# Mutating a nanobody against a bacterial MdoG domain protein

The target, a bacterial glucan biosynthesis periplasmic MdoG C-terminal domain-containing protein: MPDQNPELGTVQATRTGIGGVVGQPRTYFSWRFAVDFSGGTLSMMDRHAGVEAVVSASRGEVELVSARPLHSINGFRAMFDLVPDDSTDPIDIRLYLRLGTQALTETWLYQYHPPAPEARPL

The starting binder, a nanobody: DVQLVESGGGSVQAGGSLRLSCAASGKSFSVYAMGWFRQAPGKEREGVAAGYAESGSTYYADSVKGRFTVSLDNAENTVYLQMNSLKPEDTALYYCAAIVRHYDSPNPNDLRFYWGQGTQVTVSS

Numbering runs sequentially along each chain, not by an antibody scheme. The site combined the target's helical T41, S43 and M44 with loops around P6, D46 and L99 to Q102. At the start, binder F37, I99, F113 and W115 covered target P6, T41, M44, M45 and their surroundings, Y32 and Y52 flanked target D46, and binder L111 rested on target L99. Every structure and outcome here was predicted, and none was measured.

Trial 1. R112->S + F113->W altered CDR3, where R112 grazed target Q102 and F113 lay against target P6 and T41, hydrogen-bonding to Q102 through its backbone. The variant ranked lower than the start. It had no reliable pose; the larger indole may have fitted poorly, though neither mutation was tested alone.

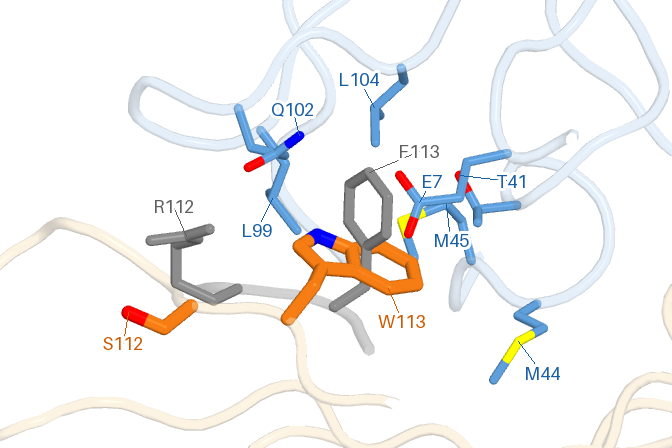
F113->W and R112->S near target T41, M44 and Q102, with old side chains gray, new ones orange and target residues blue. These views use one predicted model apiece and draw its polar contacts as dashes; some don't hold up in repeat predictions, and the text doesn't count them.

Trial 2. Y32->I + E54->D + I99->L + R112->S spanned all three CDRs. Y32 had hydrogen-bonded to target D46 and the backbone of H48 and A49, I99 had contacted target M44 and M45, R112 had brushed Q102, and E54 had no steady partner. This combination ranked lower. Its placement was uncertain, leaving the cause unresolved.

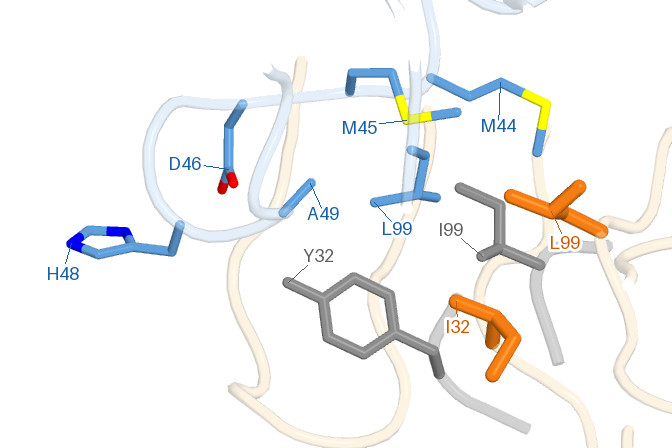
I99->L and Y32->I beside target M44, M45, D46 and A49.

Trial 3. Y59->I + D110->G + L111->Y + Y114->L replaced one firm contact, binder L111 on target L99. Y59 had only skimmed target S43 and N74, D110 had skimmed T101, and Y114 made no lasting contact. The result ranked lower, and no dependable pose emerged. Tyrosine may have been too bulky for the leucine's place.

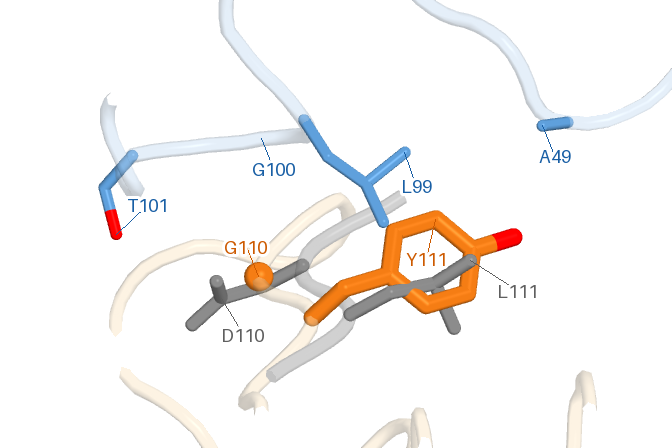
L111->Y and D110->G near target L99, G100 and T101.

Trial 4. A33->L + A50->G + Y52->L + D104->G changed two alanines that just reached target M44, a CDR2 tyrosine that hydrogen-bonded to M44's backbone and leaned on D46, and an unengaged CDR3 aspartate. The design ranked far higher and became the running best. In a shifted pose, binder L33 packed against target M44 and M45, and L52 against M45 and D46. Binder S55 gained a hydrogen bond to D46 and F37 reached target E7 and G40, while I99 left the methionines and Y32 stopped packing on A49. Leucines plausibly suited the flexible, nonpolar methionines, but the four mutations shared the credit and were carried forward together.

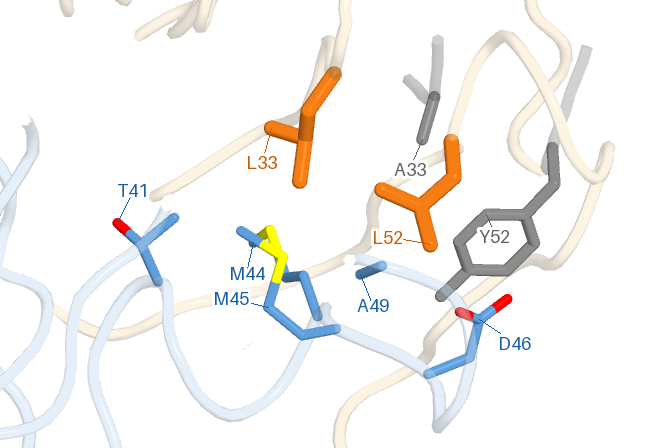
Y52->L and A33->L beside target M44, M45 and D46.

Trial 5. Y59->N + F113->M removed two aromatic rings, which by then lay on target S43 and M44 and on target N5 and P6, respectively. The pair ranked lower. N59 hydrogen-bonded to M44's backbone and M113 contacted target E7, T41 and Q102, but binder L52 lost M45 and D46, and F37 lost E7. The new contacts apparently did not make up for the old packing.

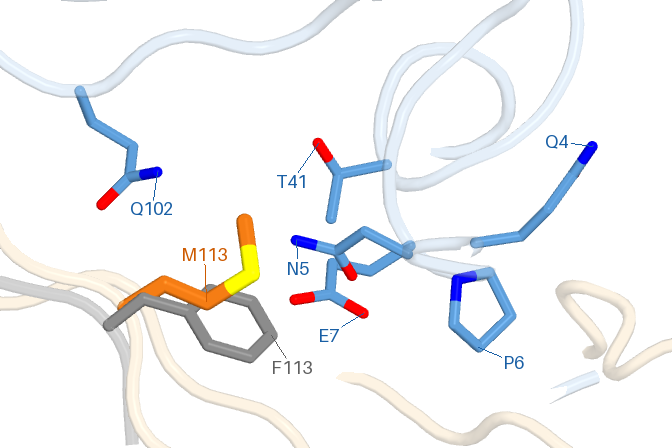
F113->M among target N5, P6, E7, T41 and Q102.

Trial 6. Y32->F + L111->G changed two residues resting on target L99. Y32 also hydrogen-bonded to target A49's backbone, and L111's backbone to T101. The ranking was far lower. F32 stayed on L99, but G111 merely brushed Q102, and binder L52 and F37 lost the same contacts as before. Glycine probably both uncovered the target leucine and loosened CDR3.

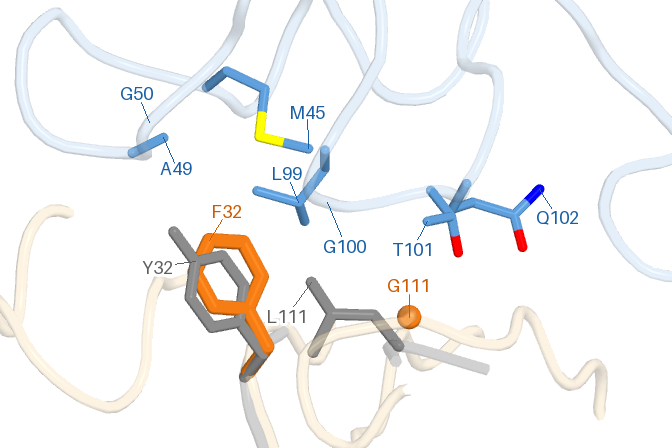
Y32->F and L111->G around target A49, L99 and T101.

Trial 7. S55->T + Y59->E altered CDR2's hydrogen bond to target D46 and its ring on target S43 and M44. The variant ranked lower. T55 made no steady contact, and E59 lay along M44, M45 and D46, bringing two negative charges together. That repulsion may explain why binder L52 and S57 also stopped packing on D46.

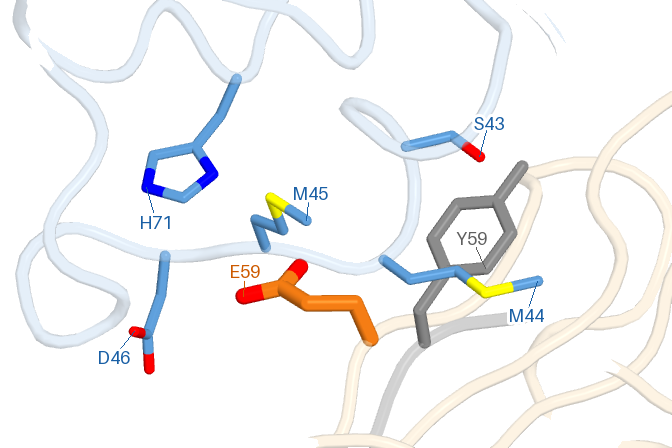
Y59->E near target S43, M44 and D46.

Trial 8. L52->M + S55->D + D110->G + Y114->I affected L52 on target M45 and D46, the S55 bond to D46, and light contacts with target T101 and Q4. It ranked far lower, without a trustworthy pose. One suspect was D55, an acid replacing the hydrogen-bond partner of another acid.

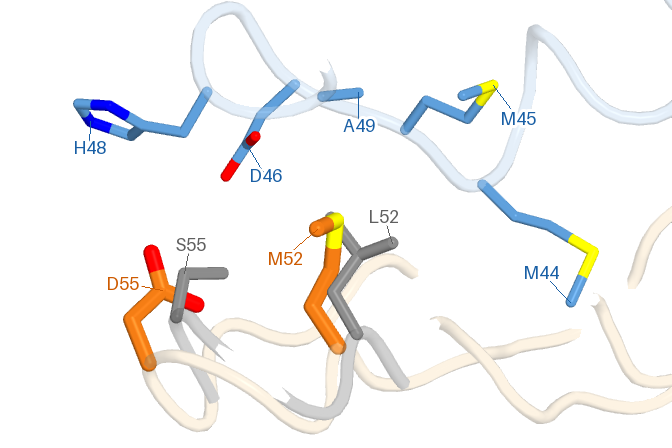
L52->M and S55->D beside target M45 and D46.

Trial 9. R112->F + F113->L exchanged an arginine that skimmed target Q102 and the ring lying on target N5 and P6. These mutations ranked far lower. The binder could not be placed with confidence; leucine may have been a poor substitute for a flat ring against proline.

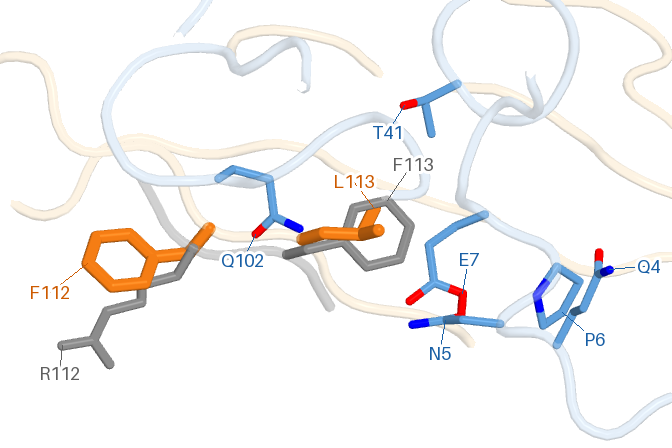
F113->L and R112->F near target N5, P6 and Q102.

Trial 10. L33->N + Y59->F + N109->L + R112->T changed L33 on target M44 and M45, Y59 on S43 and M44, N109 with its backbone bonds to T101, and R112 at the edge of Q102. A far lower ranking followed, with no settled pose. Putting a polar amide against the methionines was one plausible cost.

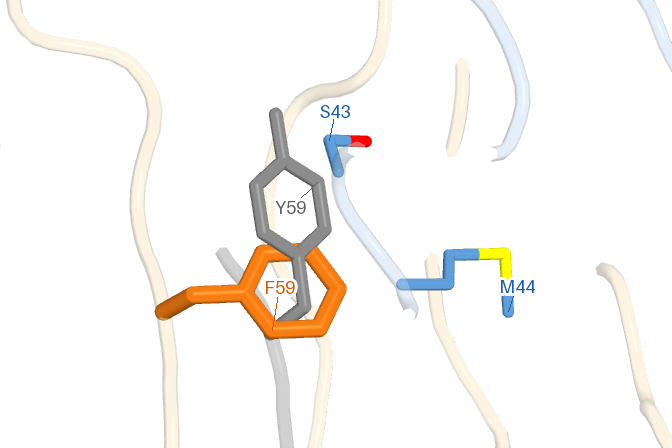
Y59->F beside target S43 and M44.

Trial 11. L111->T + F113->N put smaller, polar residues where CDR3 had covered target L99, N5 and P6. The design ranked far lower. Its pose was unreliable, consistent with the loss of two hydrophobic supports at once.

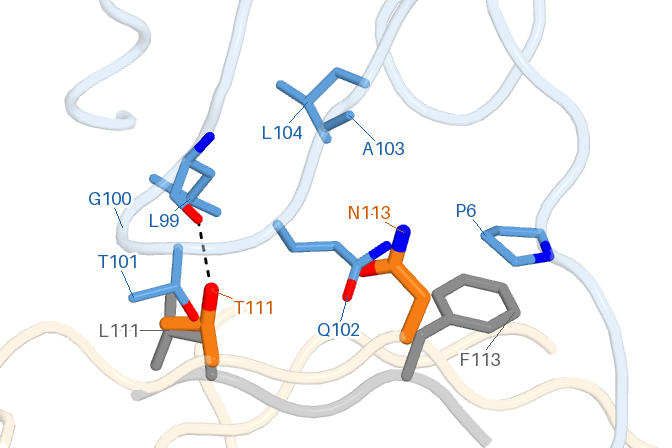
F113->N and L111->T near target P6, L99 and Q102.

Trial 12. N109->Q + Y114->W enlarged a residue whose backbone bonded to target T101 and another that grazed target Q4. The outcome was a far lower rank. Q109 kept the backbone-to-backbone bond but not the second bond to T101, and W114 only brushed D3 and Q4. Binder F37, L52 and S55 lost target E7, M45 and D46, respectively, suggesting a disturbance across the interface.

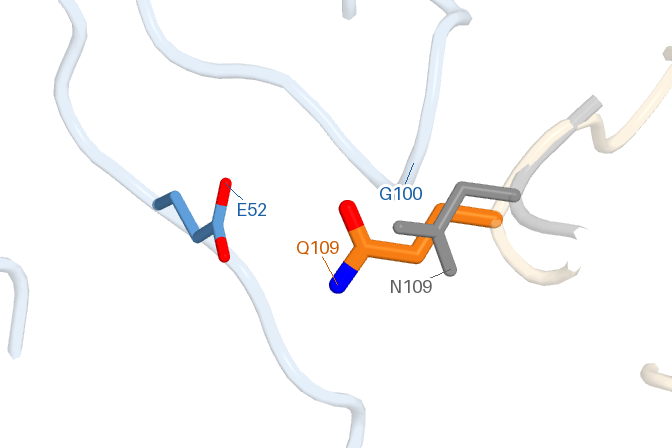
N109->Q near target E52 and G100.

Trial 13. G50->L + L52->K + N109->Q + R112->S altered binder G50 beside target M44, L52 on M45 and D46, and the CDR3 contacts with T101 and Q102. This set ranked far lower and gave no credible pose. Lysine might have paired with D46, but crowding at 50 or charge beside M45 may have outweighed that.

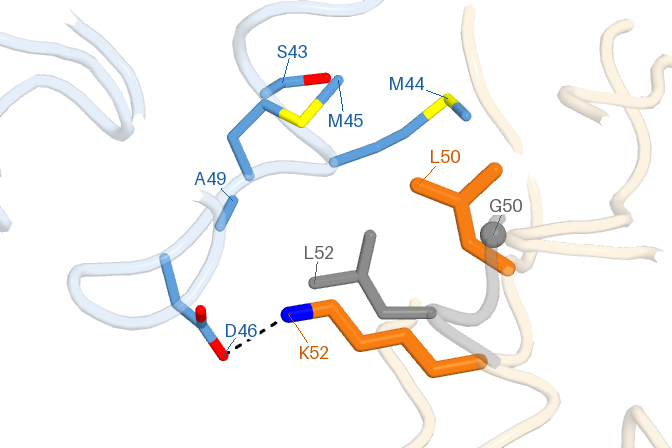
L52->K and G50->L beside target M44, M45 and D46.

Trial 14. Y32->I + N107->D replaced the CDR1 tyrosine, which bonded to target A49's backbone and packed on target L99, and a CDR3 asparagine that grazed T101. The pair ranked higher, and both mutations joined the running best. I32 and D107 only lightly touched target L99 and T101, respectively, and binder L33 lost M45, so the contacts did not explain the gain. Y32->I had also appeared in trial 2, showing that a set's result need not hold for each member.

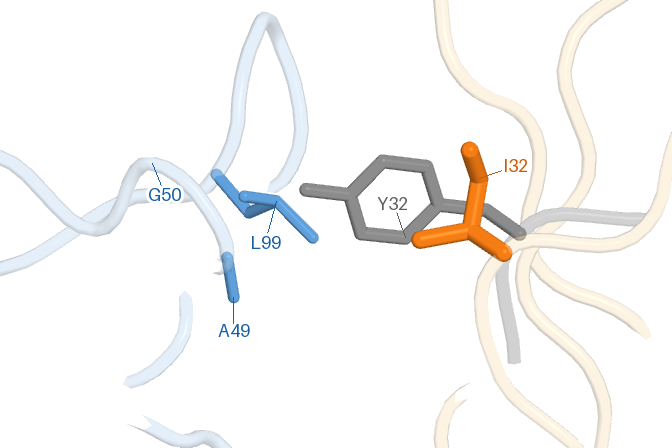
Y32->I near target A49, G50 and L99.

Trial 15. V31->I + S55->T + T58->K + R112->Y changed the serine bonded to target D46, the arginine skimming Q102, and two residues without steady contacts. The variant ranked lower. This time T55 kept the bond and also packed on D46, binder L33 regained M45, and the other three mutations added no contact. Nothing here accounted for the drop.

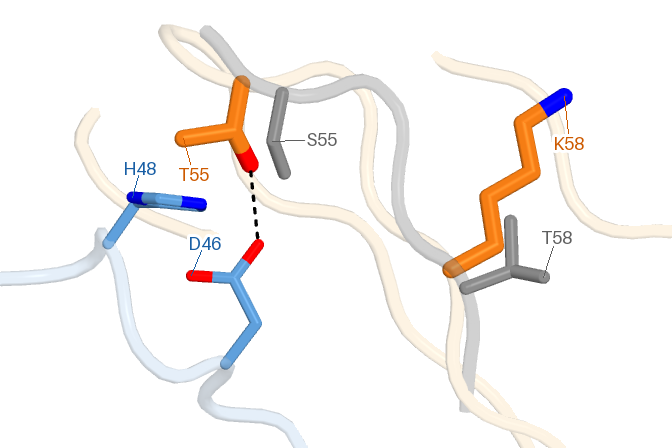
S55->T and T58->K near target D46 and H48.

Trial 16. I99->L + R112->N changed binder I99, which rested on target L99, and R112, which brushed target Q102. The ranking was about level, and the running best stayed. The new leucine packed on Q102, N112 still grazed it, and binder F37 lost target T41. Both positions seemed to allow some variation.

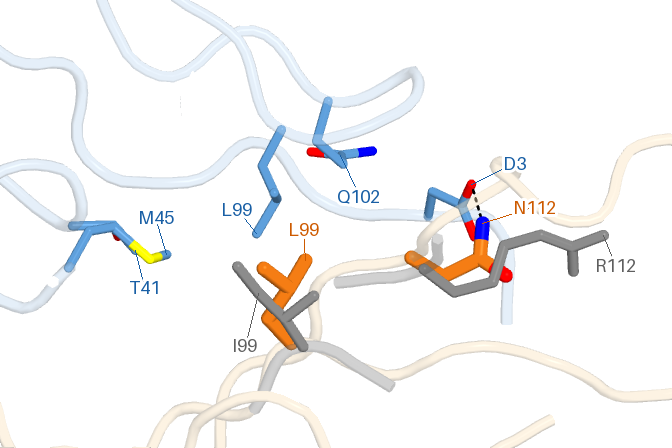
I99->L and R112->N near target M45, L99 and Q102.

Trial 17. I32->L + G50->P + S55->P + Y114->S altered light contacts with target L99, M44 and Q4, along with the S55 bond to D46. It ranked far lower, and its pose was doubtful. Two prolines may have strained CDR2, and P55 had no hydroxyl to offer D46.

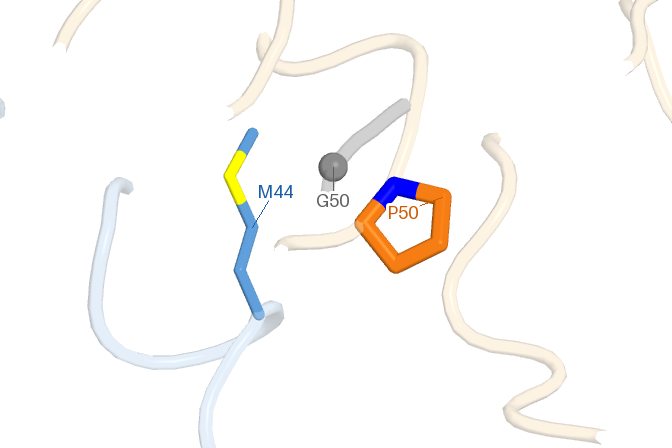
G50->P beside target M44, with the variant laid onto the earlier design's pose.

Trial 18. G50->D + L52->Q + L111->N + F113->L changed G50 beside target M44, L52 on M45 and D46, L111 on L99, and F113 on Q4, N5 and P6. The design ranked far lower. The pose moved: binder D50 formed a salt bridge with target R47 and Q52 bonded to R47's backbone, while N111 stayed on target L99 and L113 moved to T41 and M45. Binder F37 lost target E7 and G40, and binder R45 lost its salt bridge to E7. The new polar contacts apparently could not replace the earlier fit.

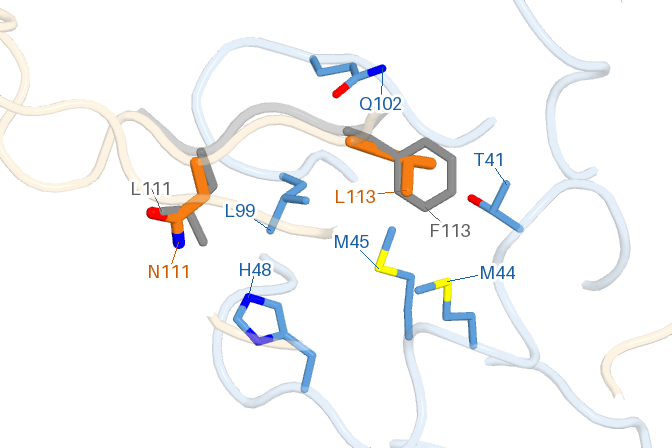
F113->L and L111->N near target T41, M45 and L99, with the old binder laid onto the new pose.

The overall best came from trial 14 and carried Y32->I + A33->L + A50->G + Y52->L + D104->G + N107->D. It ranked far higher than the start, with a confidently predicted interface.

The final sequence: DVQLVESGGGSVQAGGSLRLSCAASGKSFSVILMGWFRQAPGKEREGVAGGLAESGSTYYADSVKGRFTVSLDNAENTVYLQMNSLKPEDTALYYCAAIVRHYGSPDPNDLRFYWGQGTQVTVSS

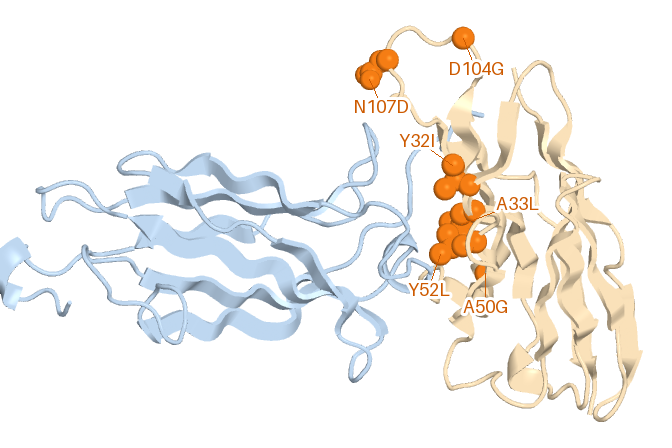
The final complex, with the target pale blue, the binder pale orange and side chains that differ from the start as orange spheres.

The predictions favored nonpolar cover for the target's M44 and M45: binder leucines at 33 and 52, glycine leaving room at 50, and aromatic F37 and Y59. Target D46 was best met by the small hydroxyls of binder S55 and S57. On the target's other loop, they favored binder L111 and an aliphatic residue at 99 against target L99, with the backbone of N109 and L111 bonding to T101 and Q102. The target's N-terminal stretch was held by binder F113 on Q4 to P6, W115 hydrogen-bonding along the chain, and framework R45 pairing with E7.

The predictions argued against acids near target D46, polar residues at binder 33 or 52, larger residues at 50, and replacing Y59, N109, L111 or F113. Because every trial combined mutations, these preferences remain inferences about single positions.